Researcher: The target is a DDE-type integrase/transposase/recombinase from Bacteroidota, possibly a single domain, and the binder is a nanobody.

Target: MDIERPDSVWVSDITYVGTRTNPSYLALVTDAYSKKIVGYNVSTSLSVDGSLKALKMALNNRKQRQYPLIHHSDRGLQYCSNDYQKLLNDNDITPSRTPTKIQ

Starting binder: QVQLQESGGGLVQAGGSLRLSCAASGSTSNILIMGWYRQAPGKQRELVAHSNIDGNTMYADSVKGRFTISRDNAKNTVYLQMNSLKPEDTAVYYCNAIRRIRRGYAPDYWGQGTQVTVSS

Backbone model:
Amino acid sequence: MDIERPDSVWVSDITYVGTRTNPSYLALVTDAYSKKIVGYNVSTSLSVDGSLKALKMALNNRKQRQYPLIHHSDRGLQYCSNDYQKLLNDNDITPSRTPTKIQ
Amino acid sequence: QVQLQESGGGLVQAGGSLRLSCAASGSTSNILIMGWYRQAPGKQRELVAHSNIDGNTMYADSVKGRFTISRDNAKNTVYLQMNSLKPEDTAVYYCNAIRRIRRGYAPDYWGQGTQVTVSS
Repeated sequence: MDIERPDSVWVSDITYVGTRTNPSYLALVTDAYSKKIVGYNVSTSLSVDGSLKALKMALNNRKQRQYPLIHHSDRGLQYCSNDYQKLLNDNDITPSRTPTKIQ
Repeated sequence: QVQLQESGGGLVQAGGSLRLSCAASGSTSNILIMGWYRQAPGKQRELVAHSNIDGNTMYADSVKGRFTISRDNAKNTVYLQMNSLKPEDTAVYYCNAIRRIRRGYAPDYWGQGTQVTVSS
């Protein structure tokens, strides 16, 4: 897929940034063209709420809606959740997720 | 490595204000996200606010409209302006920073904390 401008493809991921005794998770929404973090959330758990907060931040920062926007992620529970998918759909964002592994 | 030094905590009456500061030192050129957490006695540490290097911010619902986070990238310092303080805001406030490294992100960094006590 050719990425020619900002707000064309967002990539989301959750990265562990804590320690064994103090867990901390960084949910990220990154613009694939500019490489800027357009949304994020730091939390002590892997709840869907953290991923939703990161996506809401990215939506508040979205500067153009003239071109299709694709949101790409893995198939983690957060990104497959009904709340996450509803937020994407309500904002006309097309989800893209890594394929399910085939035996 | 990154060292974080909090300041500005103290005792204040309900309705009052405090401003917390957190200065980062050490390997500060790649600090992407700085923020504040708090922990009241007997409770888990909870997010208060954070800011990334591009000026994007996020607040816990309980502090929205009362607290303002700001960041001075030149000084590697994050501030938390706390207005309309309530007894429920009483907690130890911890500064947190997340630094990008060549292969991802370092484990996050924490300050020692600063006590905020709001009396009724």

Which site matters?

Modeller: A patch of strands with neighbouring loops and part of a helix. All structures and binding changes here are computed, not measured. Numbering is sequential along each chain, with no antibody scheme. Each design is compared with the reference, the best so far.

Researcher: Does Arg100Lys, in the binder's CDR3, strengthen binding?

Modeller: The starting binder has no reliable pose, so its contacts are unknown. No, predicted binding stays about the same. Lysine keeps the positive charge, and the pose remains uncertain.

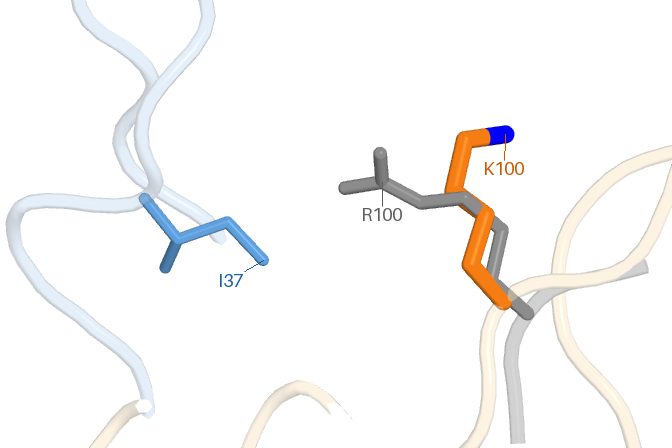
Arg100Lys near target Ile37, with the old side chain gray, the new one orange and target residues blue. Dashes in these pictures mark polar contacts in a single prediction; some don't hold up in repeat predictions, and the text doesn't count them.

Researcher: With Ser51Gly in CDR2 and Ile98Tyr in CDR3, does it bind more tightly than the reference?

Modeller: No; predicted binding is weaker. One mutation adds flexibility and the other bulk, but neither is isolated and the pose is unresolved.

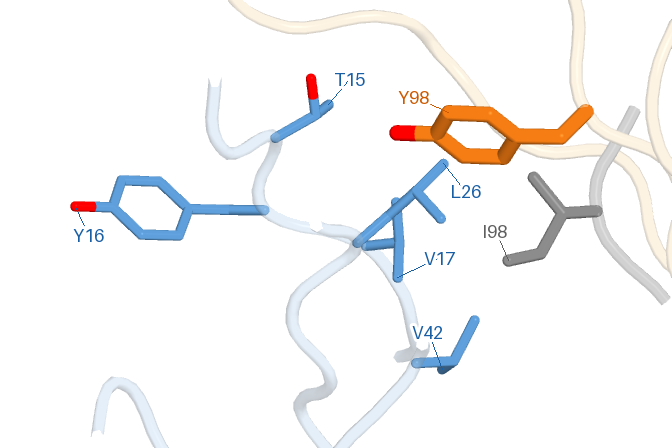
Ile98Tyr near target Tyr16, Val17, Leu26 and Val42.

Researcher: What does Asn56Tyr in CDR2 do?

Modeller: Nothing notable; modelled binding holds steady. The aromatic ring does not settle the pose.

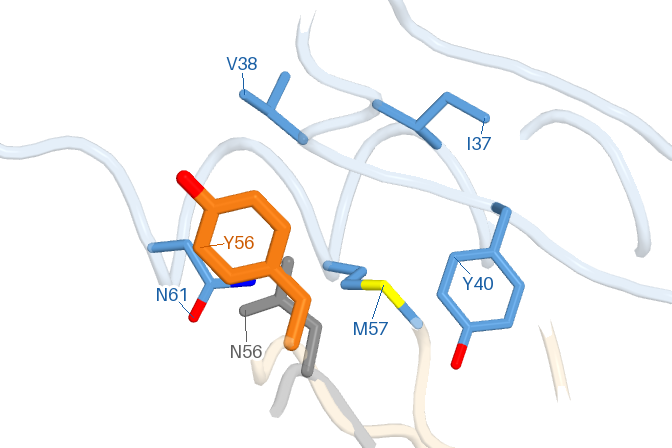
Asn56Tyr near target Ile37, Tyr40 and Met57.

Researcher: Does Asn52Leu, also in CDR2, strengthen binding?

Modeller: No, predicted binding gets weaker. A hydrophobic side chain replaces a polar amide, with no dependable contacts to explain the loss.

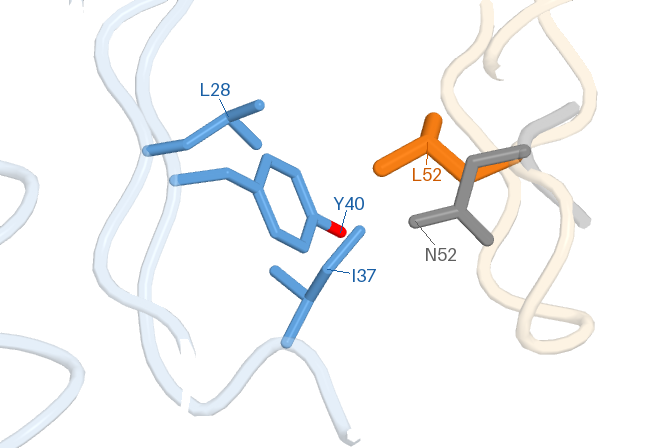
Asn52Leu near target Leu28, Ile37 and Tyr40, with the old binder laid onto the new pose.

Researcher: Does the Asn52Tyr design bind more tightly?

Modeller: No; computed binding is weaker with this large ring, and the placement is still uncertain.

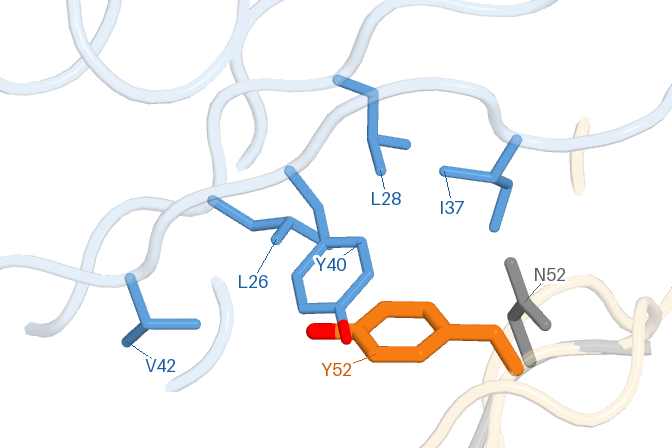
Asn52Tyr near target Leu26, Ile37 and Tyr40, with the old binder overlaid on the new pose.

Researcher: What does Asn52Phe do?

Modeller: It weakens predicted binding, so tyrosine's hydroxyl is probably not the sole problem. Position 52 may disfavor hydrophobic bulk, though no trustworthy pose shows why.

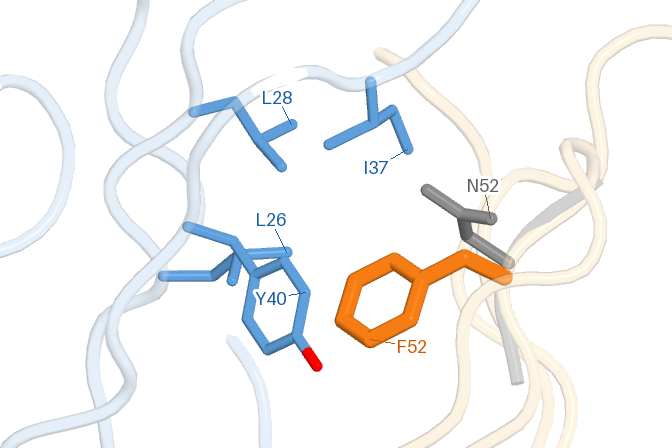
Asn52Phe near target Leu28, Ile37 and Tyr40, with the old binder fitted onto the new pose.

Researcher: Do Ile98Arg and Ala106Met, together in CDR3, strengthen binding?

Modeller: No, modelled binding gets weaker. The pose stays unresolved, and the added charge and bulk cannot be judged separately. The starting binder remains the reference.

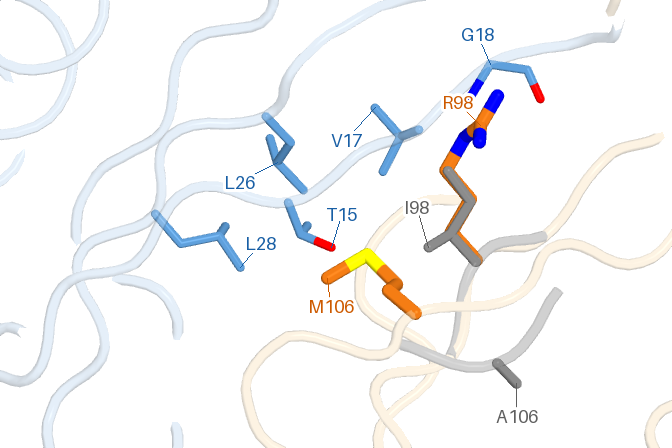
Ile98Arg and Ala106Met near target Thr15, Val17 and Leu26, with the old binder laid onto the new pose.

Researcher: With Met58Gln in CDR2, does it bind more tightly?

Modeller: Yes, it is predicted to, and this becomes the reference. There is now a credible pose, with Gln58 grazing target Tyr40, Asn41 and Met57. An amide may suit this partly polar spot, though such light contact explains little.

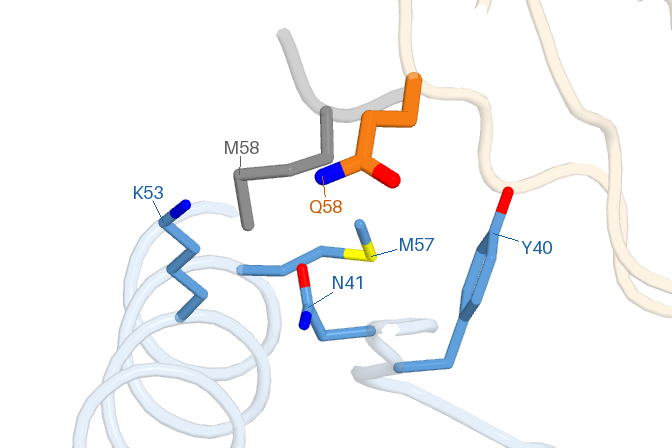
Met58Gln near target Tyr40, Asn41, Lys53 and Met57.

Researcher: What does Asp108Glu in CDR3 do?

Modeller: Asp108 rests against target Val17. The mutation strengthens predicted binding and is kept. Glu108 retains that packing, forms a backbone-to-backbone hydrogen bond with Val17, and hydrogen-bonds to target Ser24. Its extra methylene probably provides the reach to the serine.

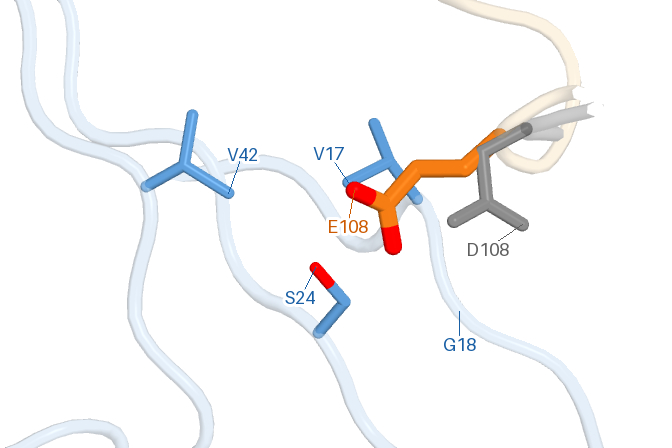
Asp108Glu near target Val17, Gly18 and Ser24.

Researcher: Does Gln58Lys, combined with the reversion Glu108Asp, strengthen binding?

Modeller: In the reference, Gln58 hydrogen-bonds to target Asn41, while Glu108 holds Val17 and Ser24. No, predicted binding gets far weaker, and the pose becomes unreliable. The reversion undoes an earlier gain, and lysine may sit poorly near target Lys53, but its share is unclear.

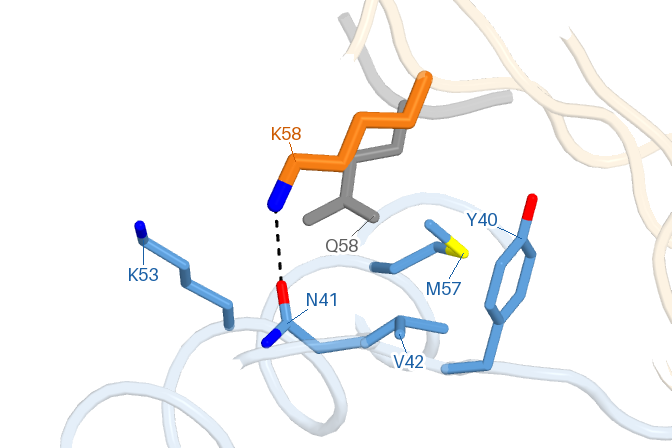
Gln58Lys near target Tyr40, Asn41 and Lys53.

Researcher: Does the design with Pro107Leu in CDR3 bind more tightly?

Modeller: Pro107 brushes target Val17, Gly18 and Thr19. No, computed binding is essentially unchanged, so proline stays. Leucine only skims Val17 and Gly18. Binder Gly104 and Tyr105 gain contacts with target Tyr16, and binder His50 gains a hydrogen bond to target Tyr40. CDR2, however, loses backbone bonds to Tyr40 and packing against Val42, so the changes may cancel.

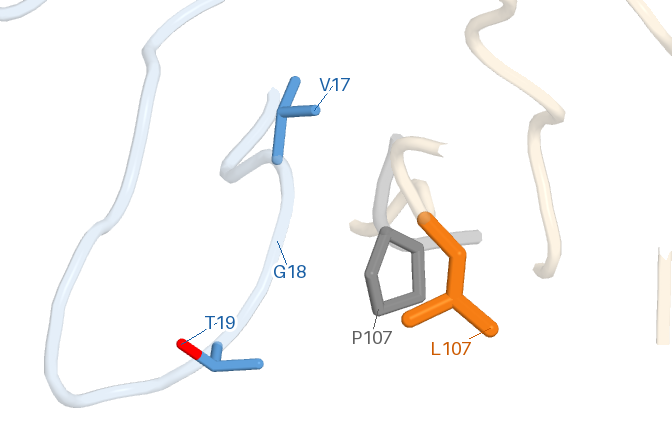
Pro107Leu near target Val17, Gly18 and Thr19.

Researcher: What does Gln58Glu do, given the glutamine's bond to target Asn41?

Modeller: It greatly weakens predicted binding. Glu58 makes only glancing contact with target Tyr40 and Asn41. Binder Ser51 and Asn52 lose backbone bonds to Tyr40, although Ala106 gains one to target Tyr16. Glutamate has nearly glutamine's shape, so its charge or its inability to donate a side-chain hydrogen bond is the likely cause.

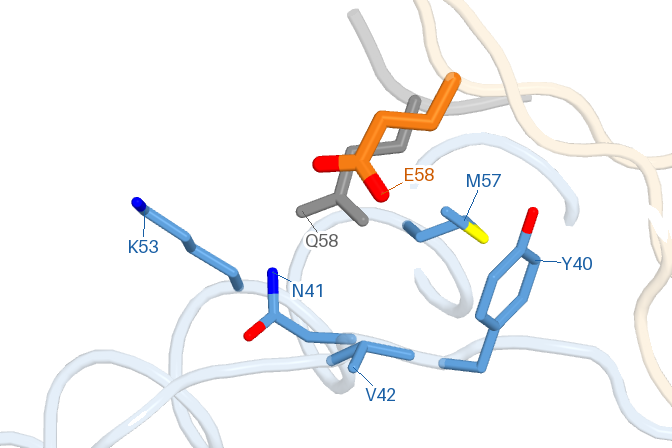
Gln58Glu near target Tyr40, Asn41 and Met57.

Researcher: Does Asn52Ser strengthen binding?

Modeller: Asn52 hydrogen-bonds to the backbone of target Ile37, and meets Tyr40 through packing and a backbone bond. Yes, the mutation strengthens modelled binding and is carried forward. Ser52 keeps only the Tyr40 packing, and the bonds from binder Ser51 to Tyr40 and Gln58 to Asn41 also disappear. The contacts don't explain the gain; perhaps a smaller residue fits more easily.

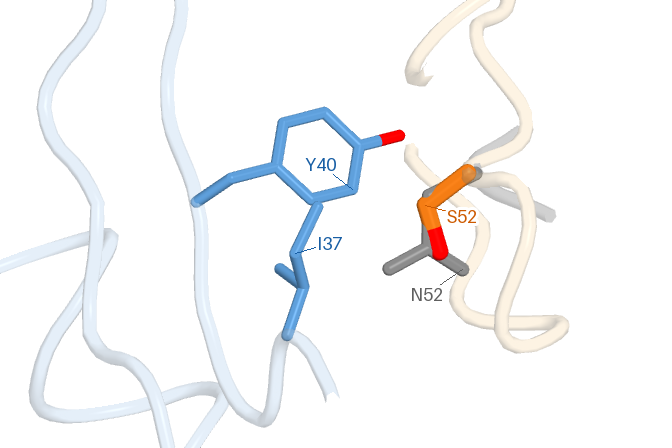
Asn52Ser near target Ile37 and Tyr40.

Researcher: Ser52Ile replaces that serine beside target Tyr40. Does it bind more tightly than the reference?

Modeller: No; predicted binding is far weaker. Ile52 lies against target Ile37 and Tyr40, and gains elsewhere include a salt bridge from binder Arg100 to target Asp13, while Glu108 loses its backbone bond to target Val17. Added contacts need not mean a better fit. As with leucine and the aromatics, bulk here seems costly.

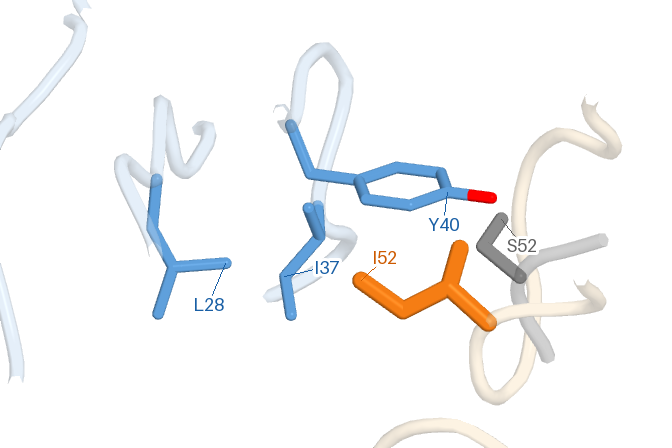
Ser52Ile near target Leu28, Ile37 and Tyr40.

Researcher: What do Thr57Ile in CDR2 and Pro107Tyr do together?

Modeller: Binder Thr57 lightly contacts target Tyr40 and Met57, and Pro107 skims target Val17 through Thr19. The pair strengthens predicted binding, and both are kept. Ile57 remains peripheral, while Tyr107 packs against Gly18 and Thr19. Binder Gly104 and Tyr105 engage target Tyr16, and Asn56 meets target Ile37, though Glu108 loses its backbone bond to Val17. A flat ring may suit the exposed backbone at a glycine, but neither mutation can take the credit alone.

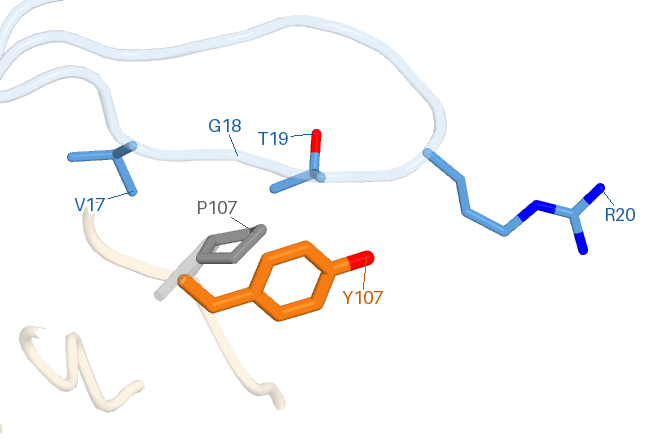
Pro107Tyr near target Gly18, Thr19 and Arg20.

Researcher: Do Ser51Asp and Ser52Gly strengthen binding?

Modeller: Ser51 grazes target Tyr40, and Ser52 now nestles against Ile37 and Tyr40. No, computed binding gets far weaker. Both new residues scarcely reach Tyr40. Binder His50 loses a hydrogen bond to it and Asp54 lets go of target Ile37, despite new bonds from Asn56 to target Tyr40 and Asn61. Added charge, added flexibility or both may unsettle CDR2.

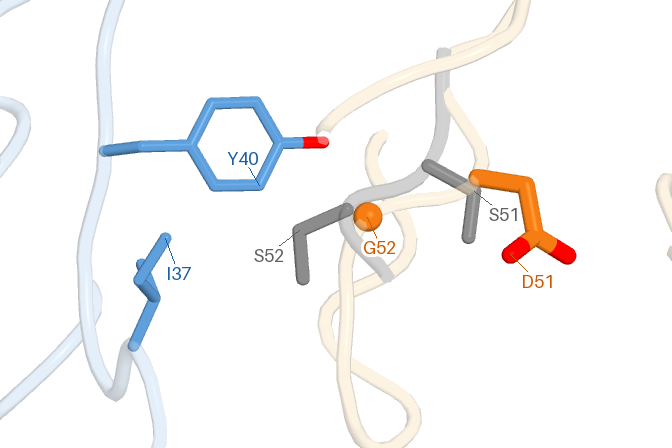
Ser51Asp and Ser52Gly near target Ile37 and Tyr40.

Researcher: Which design is best overall?

Modeller: The one carrying Asn52Ser, Thr57Ile, Met58Gln, Pro107Tyr and Asp108Glu. It is predicted to bind far better than the start, with a confidently modelled interface.

Final binder: QVQLQESGGGLVQAGGSLRLSCAASGSTSNILIMGWYRQAPGKQRELVAHSSIDGNIQYADSVKGRFTISRDNAKNTVYLQMNSLKPEDTAVYYCNAIRRIRRGYAYEYWGQGTQVTVSS

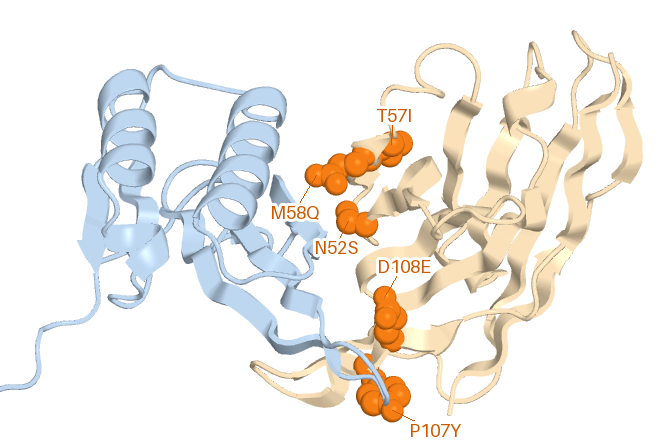
The final complex, with the target pale blue, the binder pale orange and side chains that differ from the start as orange spheres.

Researcher: What does this target want from a binder?

Modeller: The predictions favor a grip on two regions. Around target Ile37 and Tyr40, binder Ile33, His50, Ser52, Asp54 and Asn56 supply packing, with hydrogen bonds from His50 and Asp54. Along target Tyr16 to Gly18, CDR3 pairs backbone to backbone through Gly104, Ala106 and Glu108. Binder Tyr105 and Tyr107 pack alongside, and Ile98 covers the target's hydrophobic Val17 and Val42.

On the binder, they favor a small serine at 52, neutral glutamine at 58 and glutamate's reach at 108, plus Ile57 and Tyr107 as a pair. They disfavor bulky hydrophobic residues at 52 and glutamate at 58. Lysine at 58, glycine at 52 and replacements of Ser51 or Ile98 also look risky, though that evidence comes only from combined mutations.